Reshaping a minibinder against a Gimesia aquarii tautomerase

An arginine sits on a helix of the tautomerase enzyme from Gimesia aquarii, offering a binder both a positive charge and a long hydrocarbon stem to lean against. Nearby lie leucines, a lysine and a polar stretch bearing a serine and asparagines. A 79-residue minibinder covers this site, mainly with side chains from its beta strands.

Target sequence: MPVIDIQYQKGALSEAAKTELPTKLGQIAIGYEGLEGSQFAKEFTWVYLHEMPANHVTQVSGAPPKPIYRLRFTTLQSLLNNENKHRLGEDVTRAIYEAEGSVWDEEEAYNRVWVFFEDVSEGDWIAGARINSLKGLRDKLAEERQEAAC

Starting binder: SLTLEEFRRKVEERRDKPGMAVIPGVEHNGKTLDALVKADELEGEKAFHVIAIDEDDEISVEDFYTADEVVEFVKELLS

Modelled complex:
């Protein structure tokens, strides 16, 4: 149930890709959390596209030869281990290459797509007037199981 | 509430199931905790990702290859 931010330059993604990519990113993330079956997790997974004017995205060496991307996954602490984060990063990088229609190139991707994880400590995530917490997640998952057993 | 042996069986049941499960009320030495457990992979091998929430809402998280290791982890937290 992360908040997902993706920064990219105008022209990098087609309108069809912008429609399809957010859902794909969210589904990948929820899958690694083990929450793919939770309606609560689906509703609490938000994706923001931050499209930048092309001249507002640069490398210190000059204009990037191909579009570059910065992704941020803001998650409750402890839902993702380090191996989850690594594999999630690989899967979302491939999803961006597919969304662009680009041929996969791992050496190229190293300097094009960067993925960051921001783990939120217990008590530091306020959803409206409530703390969004691991214990709150426990209670929601238990509630969803009881409703499904009806 | 669950004994450590009942908990071990519930953890082992998760090995081949998708998703995260809540295993509530694991009891030892008069203390309890709830565990969130998912089957996972660690260095290419099947594992468990375990989140323990104790009576004081303290969080403990670890990955283990076996249900026996998960039980020892929880037993230590409840000691």
């Amino acid at each position: 149930m992360p908040v997902i931010d993706i920064q990219y330059q105008k022209g990098a993604l087609s309108e069809a890709a912008k429609t399809e990519l957010p859902t794909k990113l969210g589904q990948i993330a929820i899958g690694y959390e083990g929450l793919e079956g939770s309606q609560f997790a689906k509703e609490f997974t938000w994706v923001y596209l931050h499209e930048m004017p092309a001249n507002h995205v640069t490398q210190v060496s000059g204009a990037p030869p191909k579009p570059i991307y910065r992704l941020r996954f803001t998650t409750l602490q402890s839902l993702l281990n380090n191996e989850n984060k690594h594999r999630l990063g690989e899967d979302v990088t491939r999803a961006i290459y597919e969304a662009e229609g680009s041929v996969w190139d791992e050496e190229e991707a190293y300097n094009r797509v960067w993925v960051f994880f921001e783990d939120v400590s217990e008590g530091d995530w306020i959803a409206g007037a409530r703390i969004n917490s691991l214990k709150g997640l426990r209670d929601k998952l238990a509630e969803e199981r009881q409703e499904a057993a009806c | 509430s669950l004994t450590l042996e009942e908990f071990r069986r519930k953890v082992e049941e998760r090995r081949d199931k998708p998703g995260m499960a809540v295993i509530p009320g694991v009891e030892h030495n008069g203390k309890t905790l709830d565990a969130l457990v998912k089957a996972d992979e660690l260095e290419g091998e099947k594992a468990f990702h375990v989140i323990a929430i104790d009576e004081d809402d303290e969080i403990s998280v670890e990955d283990f290859y076996t249900a026996d290791e998960v039980v020892e982890f929880v037993k230590e937290l409840l000691s």

Every structure and binding outcome here comes from computation, and none from experiment. Each variant is built on, and compared with, the working design, the best one so far. Replacements are always in the binder.

Val22 to Trp, in the first strand, is predicted to weaken binding greatly. Valine nestles against the target's Arg138 and Leu141. Tryptophan keeps Arg138, but loses Leu141, touches Ala142 instead and forms a backbone hydrogen bond to Arg145. Its ring is probably too large for the space that valine fills, and the variant is set aside.

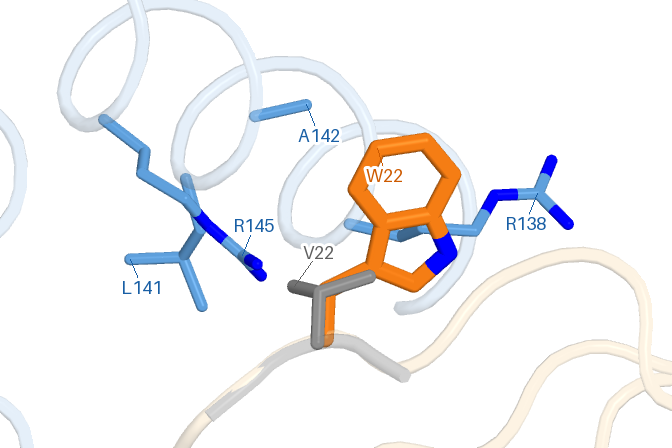
Val22 to Trp near target Arg138, Leu141, Ala142 and Arg145, with the old side chain in gray, the new one in orange and target residues in blue. These views use one predicted model apiece and draw its polar contacts as dashes; only those that persist from model to model count as bonds in the text.

Lys38 to Gln with Asp40 to Thr, both in the second strand, is predicted to be neutral. Lysine donates hydrogen bonds to the backbone of target Tyr32 and Leu79 and to Asn84; glutamine keeps the Tyr32 bond and rests against Gly34. Aspartate bonds to target Asn81 and Asn84, threonine only to Asn81. Polar substitutes seem to preserve enough of this network, but a tie leaves the working design unchanged.

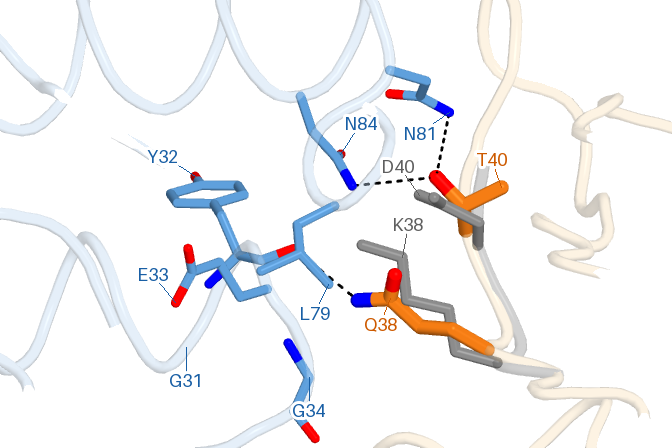
Lys38 to Gln and Asp40 to Thr, with target Tyr32, Gly34, Leu79, Asn81 and Asn84.

With Phe73 to Trp, predicted binding is about the same. Neither aromatic side chain makes a lasting target contact from this position in the binder's second helix. Elsewhere, binder Ile53 loses touch with target Lys135, at no evident cost. Phenylalanine stays.

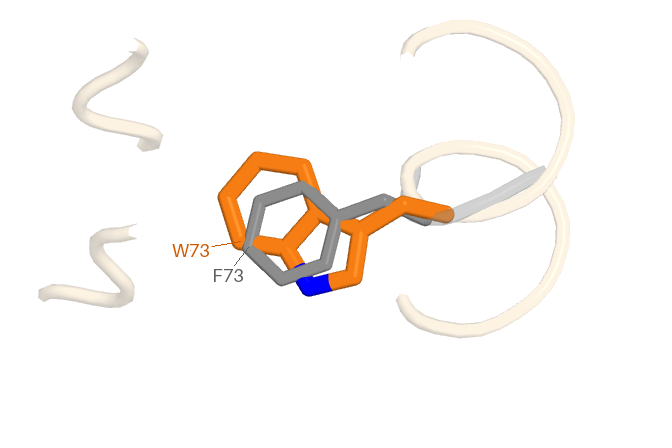
Phe73 to Trp, with no target residue close enough to be drawn.

Glu43 to Lys reverses a charge in a loop and is predicted to be neutral. The position hydrogen-bonds to target Glu83 through its backbone, which either residue can supply. Lysine forms no salt bridge with that glutamate, so a nearby opposite charge is not automatically a partner. The replacement is not kept.

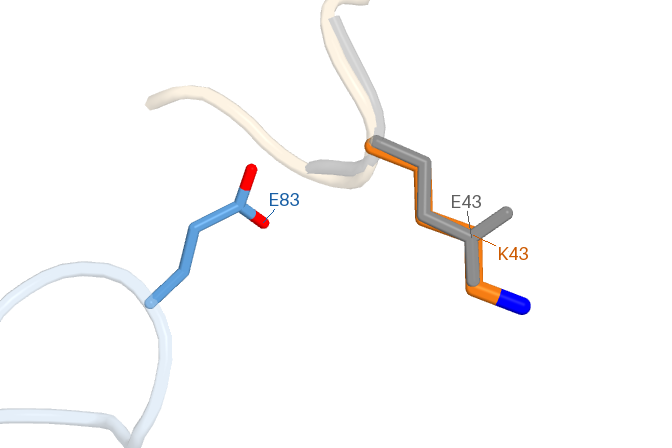
Ile53's neighbouring hairpin is outside this description, which covers Glu43 to Lys beside target Glu83.

Ile53 to Thr, in the third strand, is predicted to be deleterious. Isoleucine lies against target Lys135 and Arg138, whereas threonine only grazes Arg138. Binder Asp57 also loses its salt bridge to Lys135, and Ile51 shifts from target Leu134 to Leu79. The long stems of lysine and arginine probably need more hydrocarbon beside them than threonine offers, so isoleucine remains.

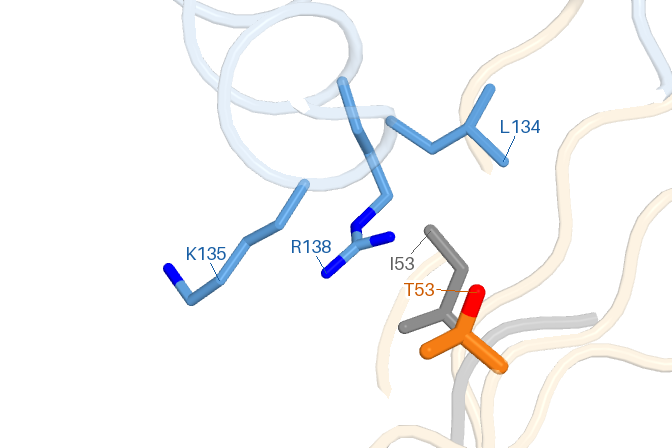
Ile53 to Thr, with target Leu134, Lys135 and Arg138.

When Ile53 to Ala is paired with Asp57 to Thr in the fourth strand, predicted binding is much weaker. The complex cannot be modelled reliably, so the new contacts are unknown. Alanine removes most of the side chain lying against target Lys135 and Arg138, and threonine removes the charge that paired with Lys135. Either loss could contribute, and both replacements are dropped.

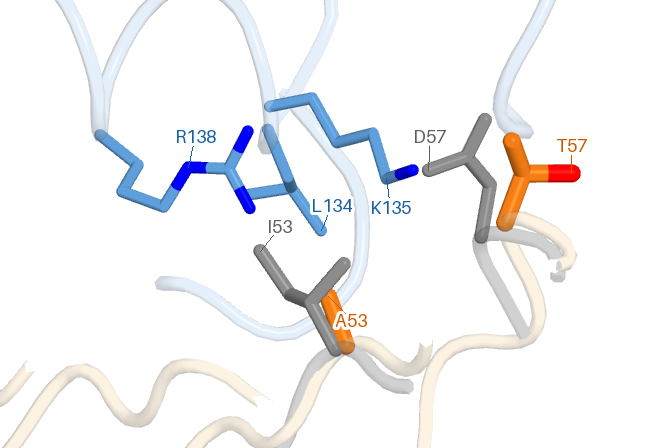
Ile53 to Ala and Asp57 to Thr, with target Leu134, Lys135 and Arg138.

Asp34 to Asn, in the second strand, is predicted to weaken binding. Aspartate touches target Arg138 and forms a salt bridge with it. Asparagine, nearly the same shape but uncharged, keeps the contact and makes an ordinary hydrogen bond instead. Although other contacts shift a little, the comparison suggests that the charge itself matters. Aspartate is retained.

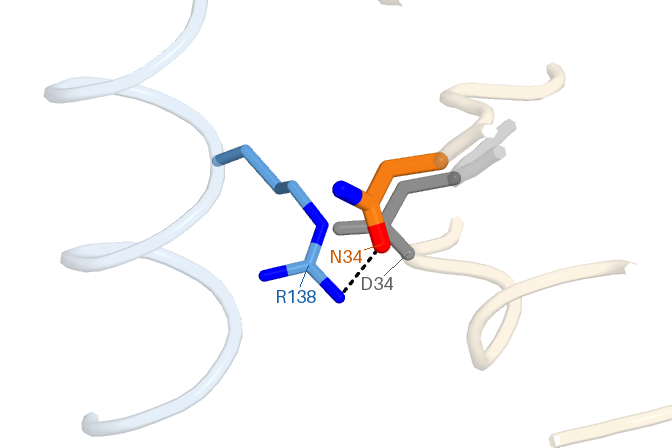
Asp34 to Asn beside target Arg138.

Asp40 to Leu together with Asp63 to Leu, in the second and fourth strands, is predicted to be strongly deleterious. Leu40 merely brushes target Asn81 and Asn84, to which aspartate was hydrogen-bonded. Leu63 still touches Asn81 but cannot bond to it either. Asparagine amides probably need polar partners here, though the cost cannot be divided between the replacements. Neither is adopted.

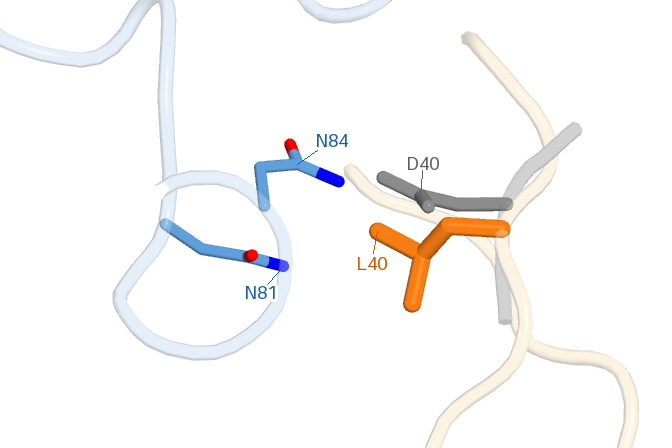
Asp40 to Leu, with target Asn81 and Asn84.

Predicted binding is weaker with Asp34 to Tyr. The ring lies against target Arg138, as aromatic rings often do with arginine, and binder Val22 picks up a contact with Ala142, but the salt bridge is gone. As with asparagine, contact without negative charge seems to fall short, and the working design keeps Asp34.

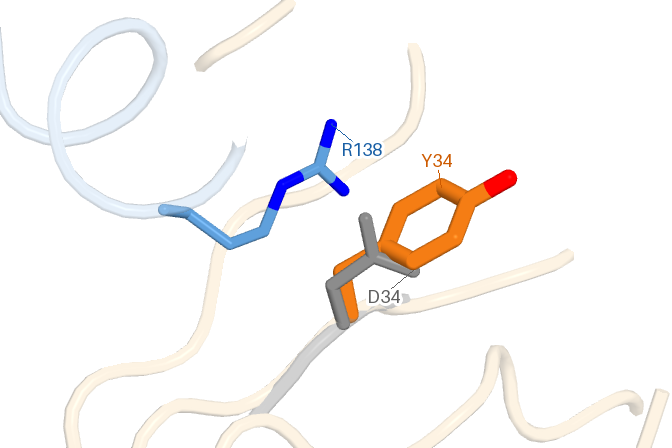
Asp34 to Tyr beside target Arg138.

Val22 to Ala combined with Lys38 to Ala is predicted to weaken binding sharply. No dependable binding arrangement emerges. The pair trims the nonpolar surface facing target Arg138 and Leu141 and deletes the amino group that bonds to Tyr32, Leu79 and Asn84. Which loss matters more is unresolved, and the variant is discarded.

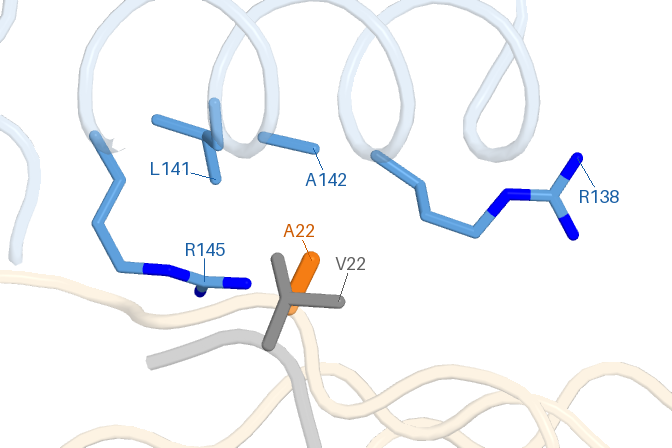
Val22 to Ala, with target Arg138, Leu141, Ala142 and Arg145.

For Asp34 to Tyr plus Ile53 to Ala, predicted binding is far weaker. The binder's placement becomes too uncertain to read contacts from. Both original side chains meet target Arg138, one with charge and the other with hydrocarbon. Tyr34 alone is less damaging, which suggests that shortening Ile53 adds to the harm. Neither replacement goes forward.

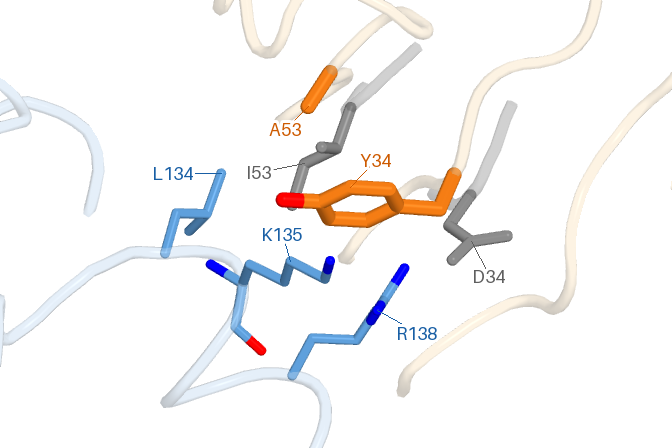
Asp34 to Tyr and Ile53 to Ala, with target Leu134, Lys135 and Arg138.

Asp40 to Asn with Glu41 to Asp, neighbours in the second strand, leaves predicted binding essentially unchanged. Asn40 keeps the hydrogen bond to target Asn84 but not the one to Asn81. The shorter Asp41 gives up glutamate's salt bridge to target Arg87 and only skims Asn81 and Glu83. That bridge appears dispensable, at least in this pairing, and position 40 again accepts an uncharged polar residue. The working design stands.

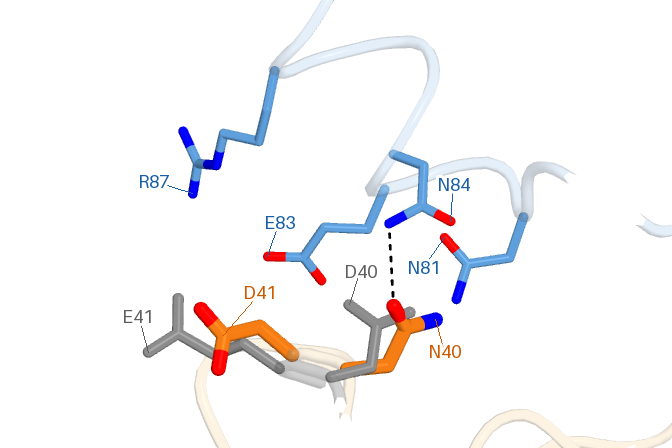
Asp40 to Asn and Glu41 to Asp, with target Asn81, Glu83, Asn84 and Arg87.

Asp63 to Tyr is predicted to be neutral. Like aspartate, tyrosine touches target Asn81 and hydrogen-bonds to it, so this fourth-strand position seems to need neither small size nor charge. Binder Lys38 and Asp40 lose some hydrogen bonds, while Met20 gains contact with target Leu35 and Leu141, and these shifts may offset each other. Aspartate stays.

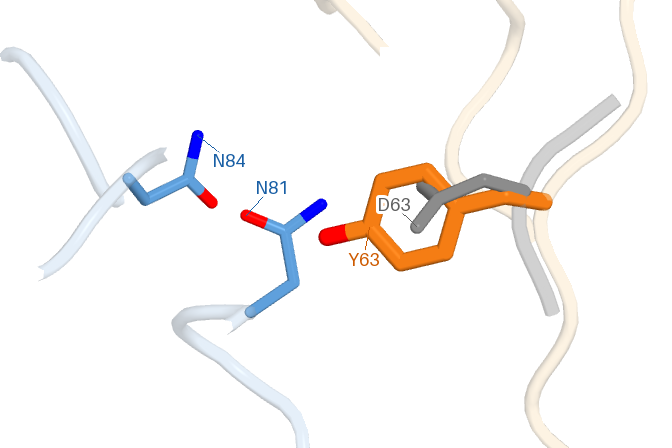
Asp63 to Tyr, with target Asn81 and Asn84.

Leu36 to Arg, in the second strand, is predicted to be severely deleterious. Leucine rests against target Arg138, and with arginine there the model finds no trustworthy fit. A plausible explanation is that a longer, positive side chain crowds and repels Arg138 while removing a nonpolar support. Leucine is kept.

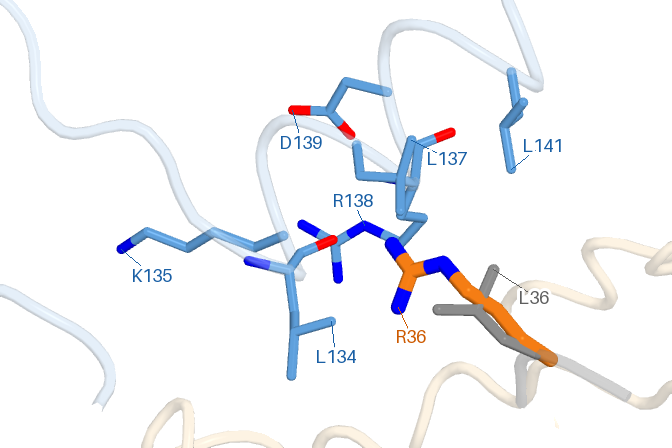
Leu36 to Arg laid onto the earlier design's pose, with target Leu134, Lys135, Leu137, Arg138, Asp139 and Leu141.

Met20 to Leu in a loop, along with Ala52 to Val in the third strand, is predicted to strengthen binding. Leu20 preserves methionine's contact and backbone-to-backbone hydrogen bond with target Gly34, and adds a nonpolar contact with Leu35. Position 52 has no persistent target contact before or after, though valine generally suits a strand better than alanine. Nearby, binder Ile51 moves from target Leu134 to Leu79, Ile59 gains Glu122, and Ile53 lets go of Lys135. Either replacement could be responsible, and both enter the working design.

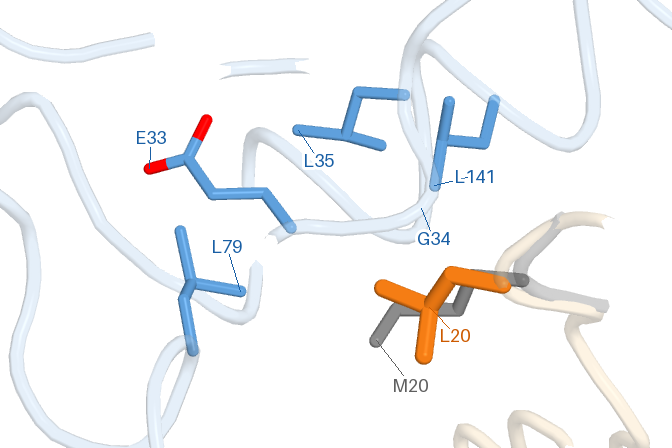
Met20 to Leu, with target Glu33, Gly34, Leu35, Leu79 and Leu141.

On this new background, Asp34 to Asn with Ile51 to Val is predicted to weaken binding greatly. Asn34 again exchanges the salt bridge to target Arg138 for a hydrogen bond. In the third strand, Val51 still meets target Ser78 but, one carbon shorter, no longer reaches Leu79. The drop exceeds that of Asn34 alone in the starting design, hinting that isoleucine's reach counts too, although the backgrounds differ. The variant is set aside.

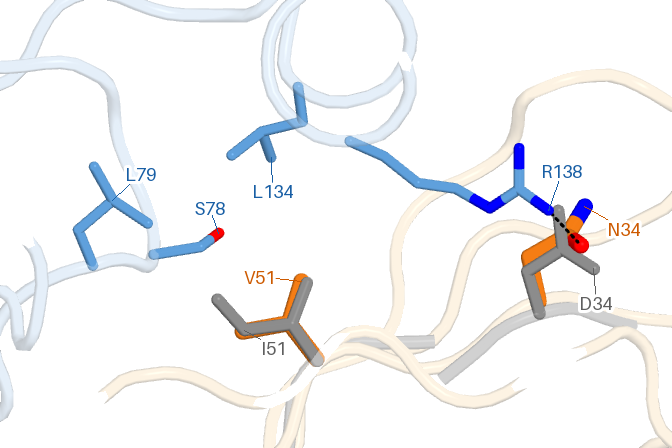
Asp34 to Asn and Ile51 to Val, with target Ser78, Leu79, Leu134 and Arg138.

Asp16 to Asn makes no appreciable difference to predicted binding. Neither residue at this loop position holds a contact with the target. The same loss of charge that is costly at Asp34 appears harmless where there is no partner for it. The working design keeps aspartate.

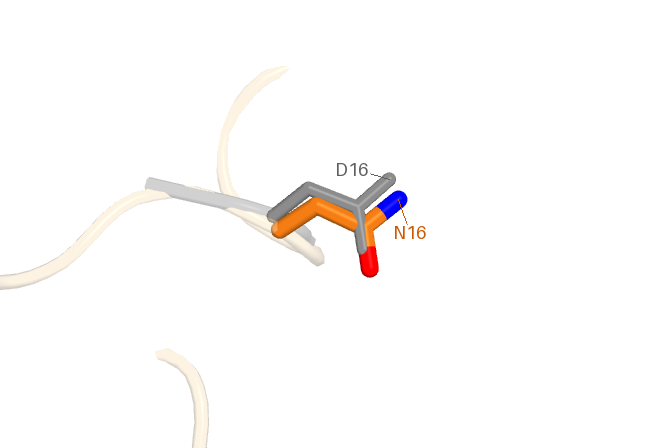
Asp16 to Asn, with no target residue near enough to be drawn.

Ala47 to Ser, in the third strand, is predicted to be beneficial. Neither alanine nor serine engages the target steadily, and the only contact gained is between binder Glu41 and target Arg87. The effect may be indirect, but the contacts do not really explain it. Ser47 joins the working design.

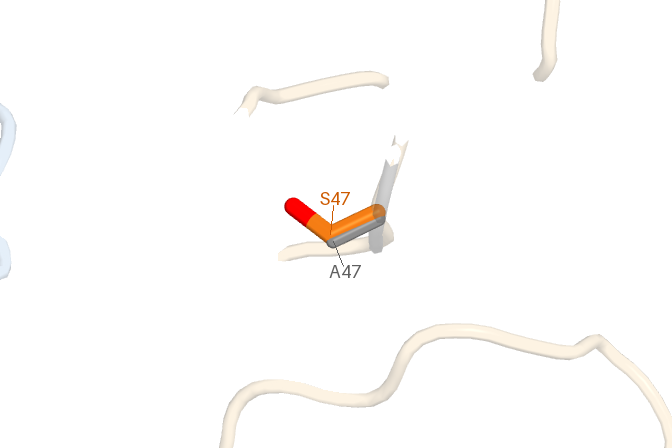
Ala47 to Ser, with no target residue close enough to be shown.

With Ile51 to Asn and Ile59 to Arg, in the third and fourth strands, predicted binding is much weaker. No reliable complex is obtained. Ile51 had covered target Ser78 and Leu79, and Ile59 had covered Glu122 and Leu134. Polar side chains probably suit those leucines poorly, even though arginine could in principle pair with Glu122. The two effects cannot be separated, and both isoleucines remain.

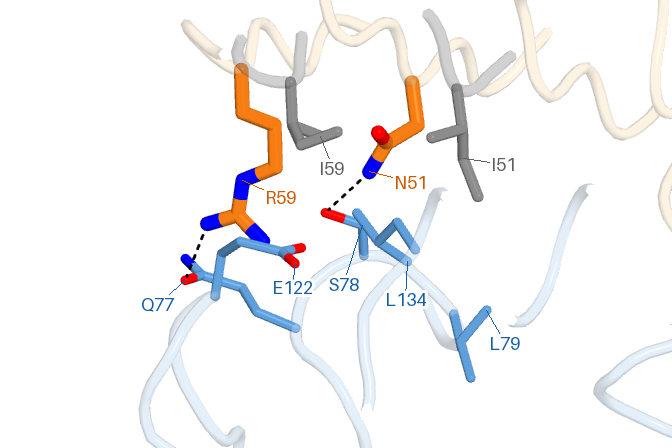
Ile51 to Asn and Ile59 to Arg, with target Gln77, Ser78, Leu79, Glu122 and Leu134.

The best design overall carries Met20 to Leu, Ala47 to Ser and Ala52 to Val. Its predicted binding is stronger than that of the starting binder, and its interface is modelled with confidence.

Final binder: SLTLEEFRRKVEERRDKPGLAVIPGVEHNGKTLDALVKADELEGEKSFHVIVIDEDDEISVEDFYTADEVVEFVKELLS

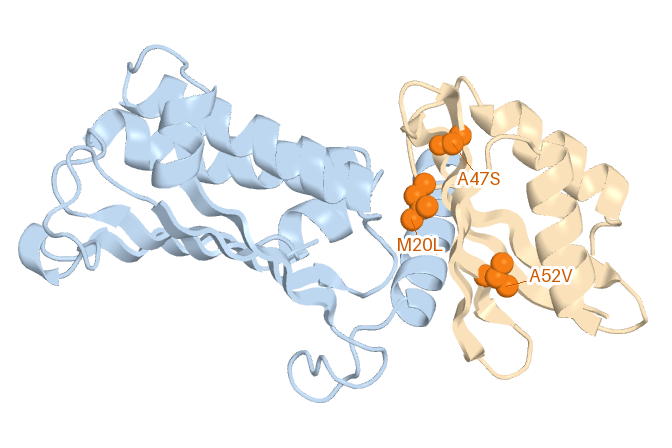
The whole final complex, with the target in pale blue, the binder in pale orange and side chains that differ from the start as orange spheres.

The predictions favor a binder that serves both parts of target Arg138: a negative charge at binder position 34, and medium-sized aliphatic side chains around it at Val22, Leu36 and Ile53. They also favor keeping Ile51 and Ile59 against target Leu79 and Leu134, and Asp57 beside Lys135, although these were changed only in pairs. Leu20, bonded by its backbone to target Gly34 and touching Leu35 and Leu141, is favored in company with Val52. Ser47 is favored for reasons that remain unclear.

Around target Tyr32, Asn81 and Asn84, the predictions are more permissive, accepting several hydrogen-bonding side chains at binder positions 38, 40 and 63. They argue against making 40 and 63 both nonpolar, cutting 22 and 38 down to alanine together, or making 51 and 59 both polar. Near Arg138, the changes to avoid are a bulky ring at 22, an uncharged residue at 34, a positive one at 36 and a smaller side chain at 53.